Recognition of a Rieske domain protein by a helical minibinder

The surface that the binder covers on its target, a Rieske 2Fe-2S domain-containing protein from an Anaerolineales bacterium, consists of several strands, adjoining loops and a short helix. It offers nonpolar side chains interspersed with charged residues and accessible backbone groups.

Target sequence: MTMWLPAGLTPTQLNADAPTPIDLGGQSLLLLLADDEPMAISRTCPHAAADLTTGDLYRRRITCPKHGYKFDLESGRCLYPADENYRLRRYAVELRAGLIWIQLPDGA

Starting sequence of the 92-residue binder: SRRAELEALEKELRRIAKKAKAGKPLTLEESATFYVAYMIMPELQEIPVLRKTFKELMRKNKDPAFLAFKKNFEKNERAYDRRNGPGARDRR

Binder helix 1 lies against target T10, T12, A97 and L99. Helix 2 covers target P6, G8, L99 and W101 and forms a salt bridge with target R96. Helix 5 reaches the target strand from P21 to D23, and the loop after it meets target G8 and Q13. All structures and outcomes here are predicted, and none rests on a binding measurement. Each design is made from and compared with the reference, the best design so far, which is initially the starting sequence.

F69W, in helix 5, is predicted to be tolerated, and the reference is unchanged. The phenylalanine rests on target P6; tryptophan keeps this contact, reaches target L5 and hydrogen-bonds to the P6 backbone. The binder shifts, however, and its E5 trades hydrogen bonds with target T10 and T12 for one with the target A97 backbone. Gains and losses may cancel.

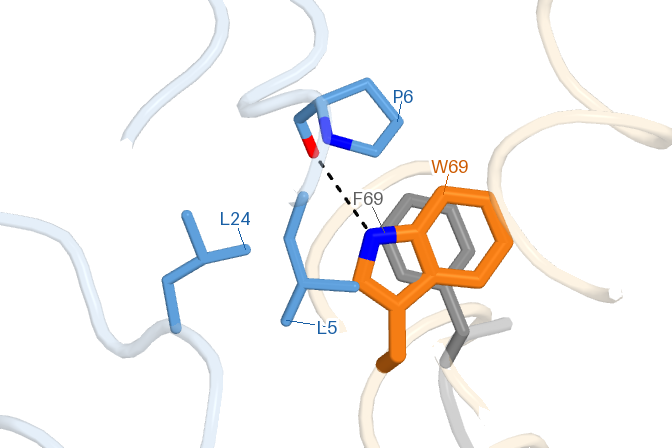
F69W beside target L5, P6 and L24, with the old side chain gray, the new one orange and target residues blue. Only one of the repeated predictions is pictured each time, with dashes for its possible hydrogen bonds; the discussion ignores those that don't recur across predictions.

S1P, at the binder's amino terminus, is superior by the score and becomes the reference. Serine only grazes target T12, and proline makes no lasting contact. As the binder resettles, its E5 moves from target T10 and T12 to A97, and its L28 meets target M3. The benefit seems indirect, perhaps because proline restrains the entry to helix 1.

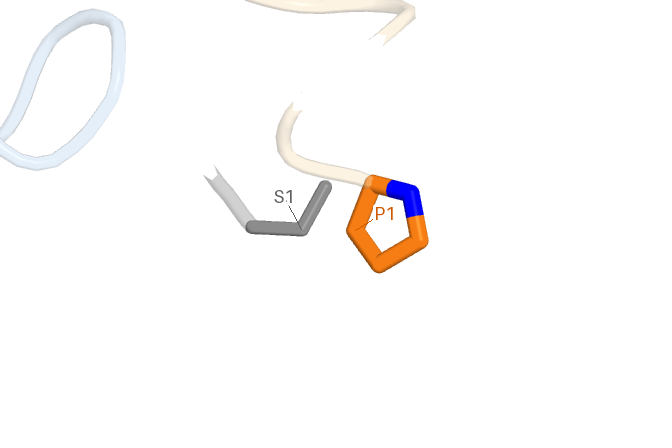
S1P, with the old binder laid onto the new pose and no target residue near enough to draw.

In helix 5, R83F is predicted to be severely damaging. Both side chains lie against target P21, but the binder moves, returning its E5 to target T10 and T12 and parting its L28 from target M3. A rigid, nonpolar ring may be a poor replacement for a flexible chain with a polar tip beside this strand.

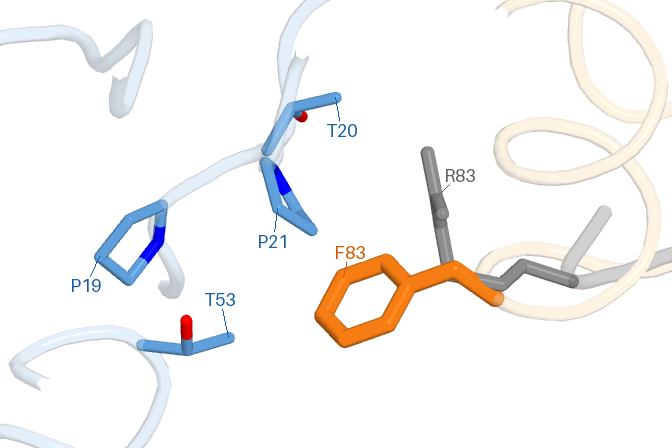
R83F with target P19, T20, P21 and T53.

D90R, in the binder's terminal loop, is predicted to impair binding. Aspartate brushes target Q13, whereas arginine finds no steady partner, and binder Y80 loses its hydrogen bond to the Q13 backbone. Reversing the charge may disturb how the loop and helix 5 sit together.

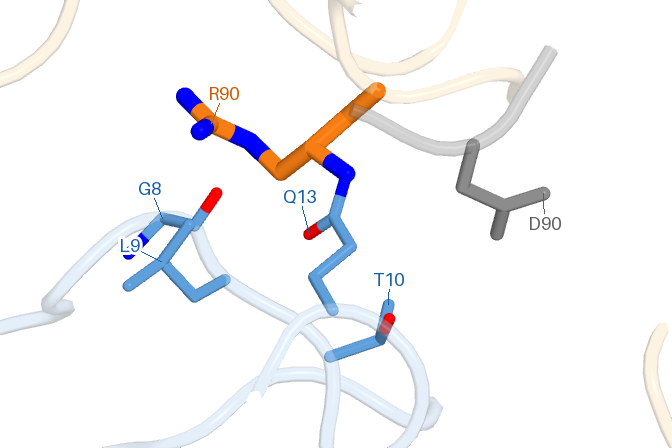
D90R near target G8, L9, T10 and Q13.

The design with L9F in helix 1 is inferior by the score. In the reference, this leucine only skims target A97, while phenylalanine presses against target R96, A97 and W101. Yet the binder shifts, and its I40, M41 and N76 lose contact with target G8, L99 and I22, respectively. The larger ring appears to win local contact at the expense of the wider fit.

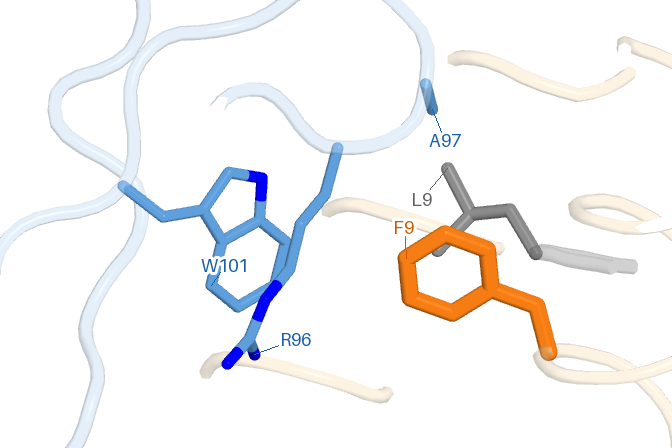
L9F with target R96, A97 and W101.

A88G, in the terminal loop, is predicted to impair binding greatly. Alanine's marginal contact with target Q13 disappears, as does the hydrogen bond from binder Y80 to the Q13 backbone. Glycine may loosen the loop, but these small contact changes do not explain so large an effect.

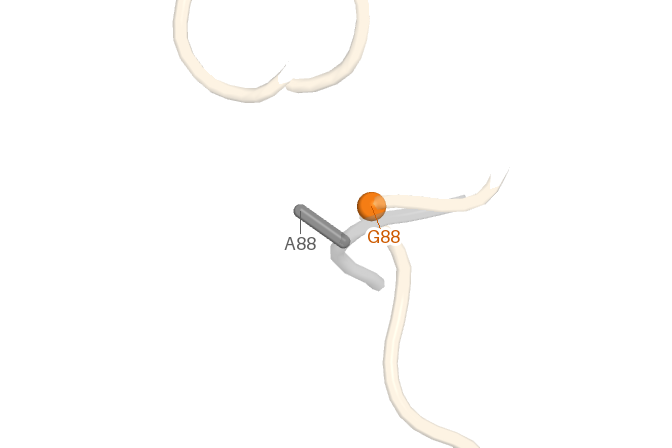
A88G, with the old binder superposed on the new pose and no target residue within drawing range.

With N76Y in helix 5, the design is far inferior by the score. Asparagine lies against target I22 and hydrogen-bonds to the backbone of target D23, a role well suited to a short amide. The tyrosine variant cannot be placed reliably on the target, so its contacts are unknown. The ring may be too large to allow the same close approach.

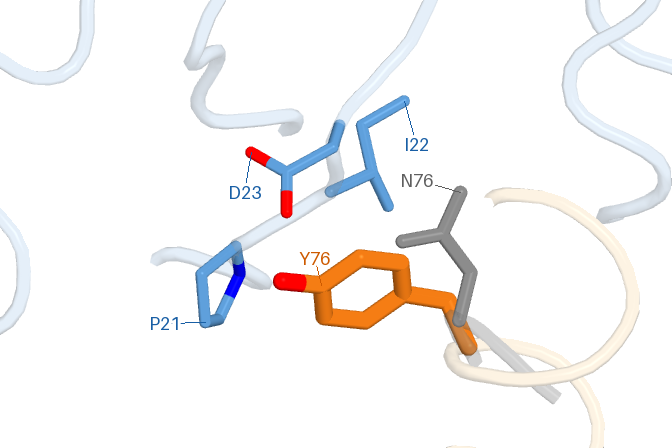
N76Y laid onto the earlier design's pose, with target P21, I22 and D23.

E5V, in helix 1, is predicted to be damaging. Glutamate hydrogen-bonds to the backbone of target A97 and G98; valine still touches A97, but its side chain cannot form such bonds. Binder L9 and R92 gain contacts, while binder E29, I40 and M41 lose others. The exposed backbone of this target loop probably prefers a polar partner.

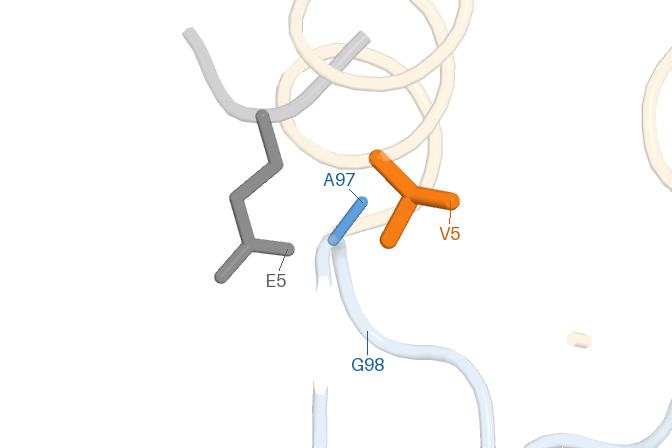
E5V beside target A97 and G98, with the old binder laid onto the new pose.

The helix 2 substitution V36M is predicted to be strongly damaging. Valine contacts target P6 in the reference, and methionine extends to target G8 and L99 as well. The binder is displaced, however: its E29 loses a hydrogen bond to the target W4 backbone, and its M41 leaves target L99. The longer side chain may act as a wedge between closely matched surfaces.

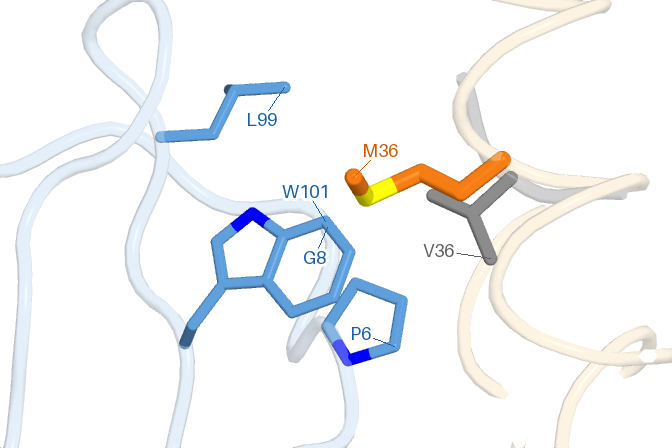
V36M among target P6, G8, L99 and W101.

N76A, in helix 5, is predicted to impair binding severely. Alanine touches target D23 but retains neither the hydrogen bond to its backbone nor the contact with target I22, and the binder shifts. Since both a smaller and a larger residue fare badly here, the position likely depends on asparagine's combination of reach and hydrogen bonding.

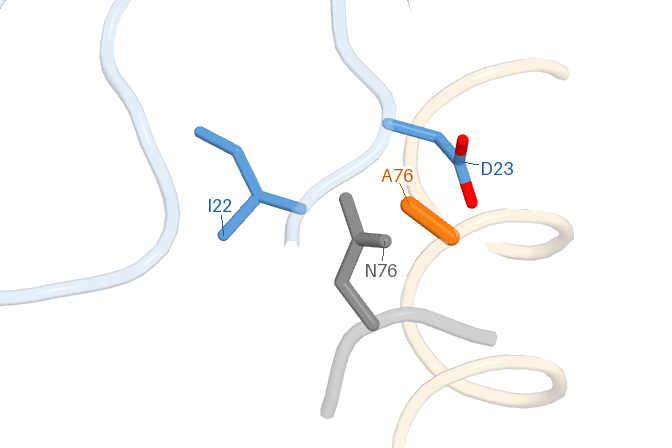
N76A with target I22 and D23.

One helical turn away, N72Q is inferior by the score. Both amides lie against target D23, so the local contacts offer no explanation. The extra methylene may nudge the binder, which moves so that its E5 exchanges target A97 for T10 and T12 and its E29 leaves target M3.

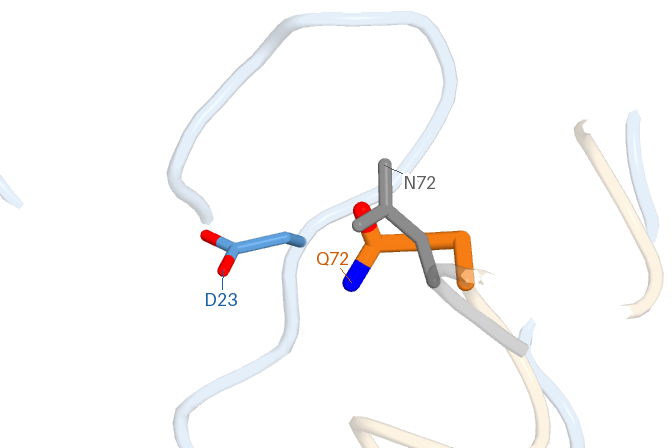
N72Q beside target D23.

R83W, in helix 5, is predicted to be damaging, though less so than phenylalanine at this position. Tryptophan keeps arginine's contact with target P21 and adds target T53, but the binder rearranges much as it does with R83F. The two results suggest that aromatic surface does not compensate for arginine's charge, flexibility or capacity to donate hydrogen bonds.

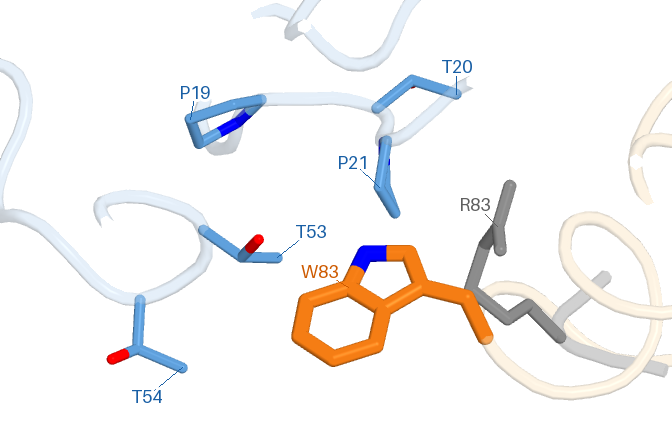
R83W with target P19, T20, P21, T53 and T54.

In helix 1, E5D is predicted to be tolerated and is not carried forward. The shorter acid loses the hydrogen bond to target G98 but still touches target A97 and bonds to its backbone. Set beside E5V, this suggests that a carboxylate able to meet the backbone matters more than exact side-chain length.

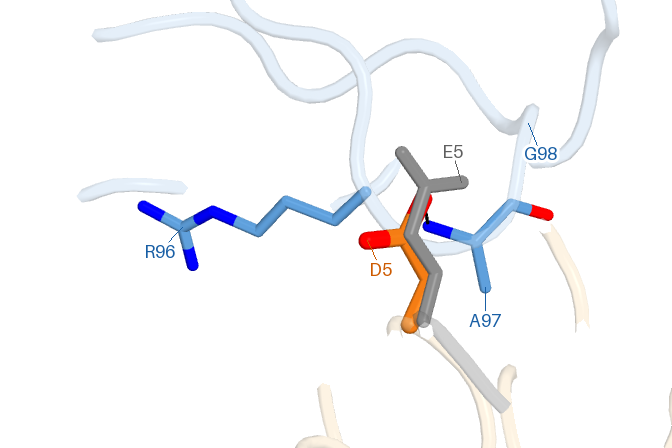
E5D with target R96, A97 and G98.

L9S, also in helix 1, is predicted to improve binding, and it joins S1P in the reference. Where leucine scarcely reaches target A97, serine hydrogen-bonds to that residue's backbone through both its side chain and its own backbone. The binder shifts, with its E5 moving from target A97 to T10 and P11. Given the opposite result with phenylalanine, a small residue plausibly lets the helix settle closer to the target loop.

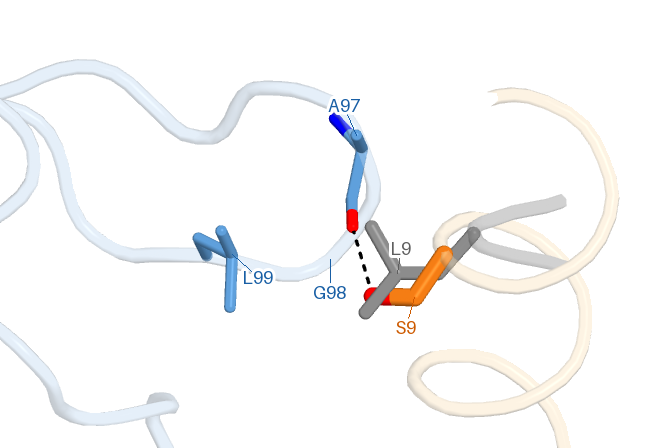
L9S with target A97, G98 and L99, the old binder laid onto the new pose.

A32L, in helix 2, is predicted to be advantageous and is added to the reference. Both residues contact target P6, and no partners change elsewhere. Leucine presumably covers the nonpolar proline ring more fully than a methyl group can, although the contacts alone do not establish this.

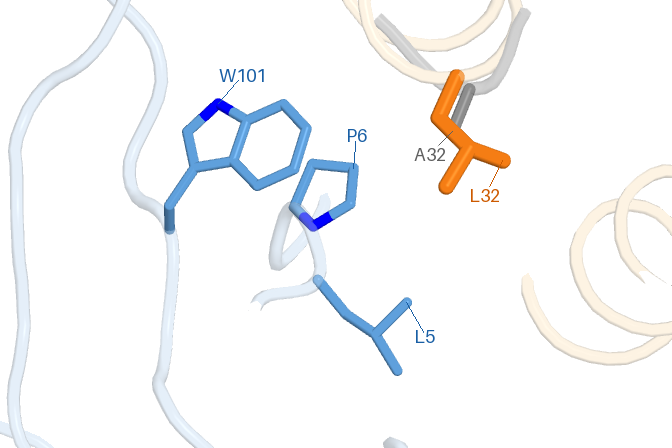
A32L beside target L5, P6 and W101.

The design with S9A in helix 1 is about equal by the score, so the reference keeps serine. Alanine gives up both hydrogen bonds to target A97 and retains only a glancing contact. That this costs so little suggests that serine's advantage over leucine comes mainly from its small size.

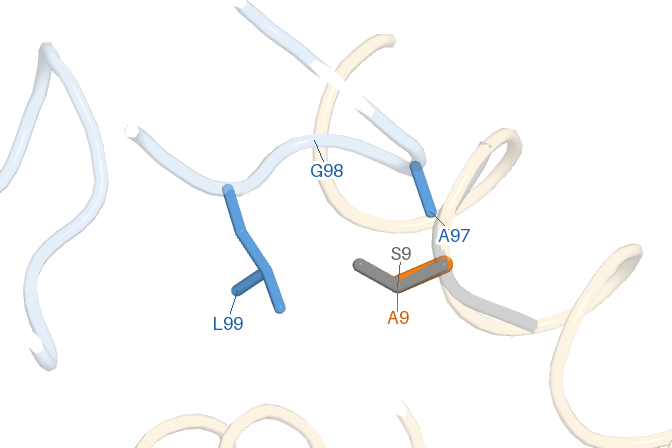
S9A with target A97, G98 and L99.

At the neighboring binder position, A8I is predicted to be tolerated and leaves the reference as it is. Alanine and isoleucine both rest against target A97. Binder Y80 gains contact with target L9, while binder S9 loses its backbone-to-backbone bond with target A97, and binder E5 and V36 part from target P11 and G8, respectively. The extra bulk seems to be accommodated without net benefit.

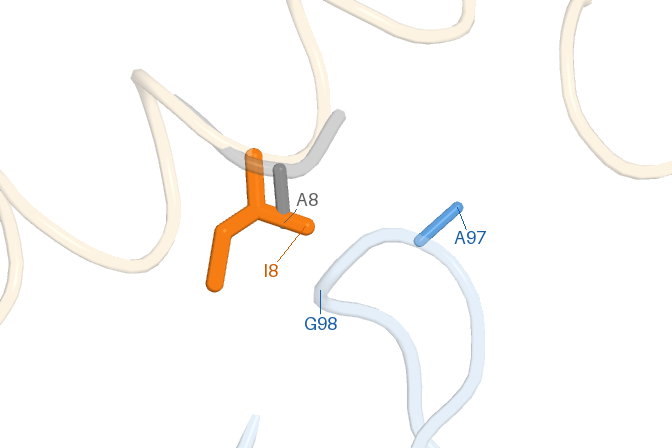
A8I beside target A97 and G98.

The best design overall is S1P+L9S+A32L. It is far superior to the starting design by the score, and its interface is predicted with confidence.

Final sequence: PRRAELEASEKELRRIAKKAKAGKPLTLEESLTFYVAYMIMPELQEIPVLRKTFKELMRKNKDPAFLAFKKNFEKNERAYDRRNGPGARDRR

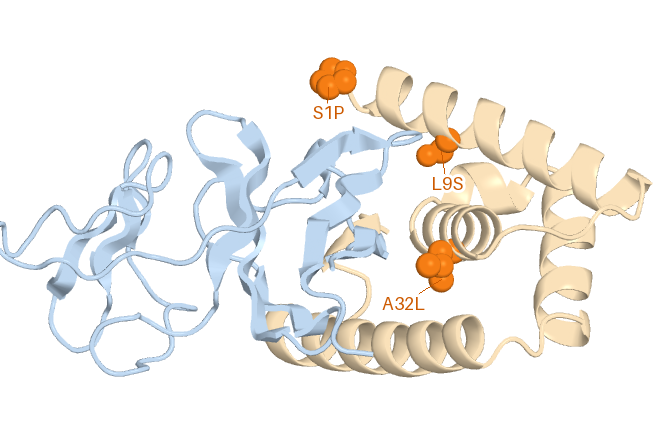
The final complex, with the target pale blue, the binder pale orange and the side chains of S1P+L9S+A32L as orange spheres.

Against this target, the predictions favor a nonpolar center flanked by polar groups that meet the backbone. In the center, binder L32, V36 and F69 surround target P6, while binder V36, A37 and I40 cover target L99. Leucine is preferred to alanine at position 32 and valine to methionine at 36, and position 69 accepts either phenylalanine or tryptophan. Binder E29 pairs with target R96, and binder R89 bonds to target G8 and Q13, though neither position is varied.

On one flank, helix 1 is favored by an acid at position 5, a small residue at 9 facing target A97, and a preceding proline at 1. On the other, the predictions prefer asparagines at binder positions 72 and 76 and arginine at 83, which in the final model hydrogen-bond to the backbone of target D23 and P21. They argue against aromatic rings at binder positions 9, 76 and 83, loss of the amide at 76, and glycine at 88 or arginine at 90 in the terminal loop. Added bulk deserves particular caution when it shifts the binder, because new local contacts can come with weaker predicted binding overall.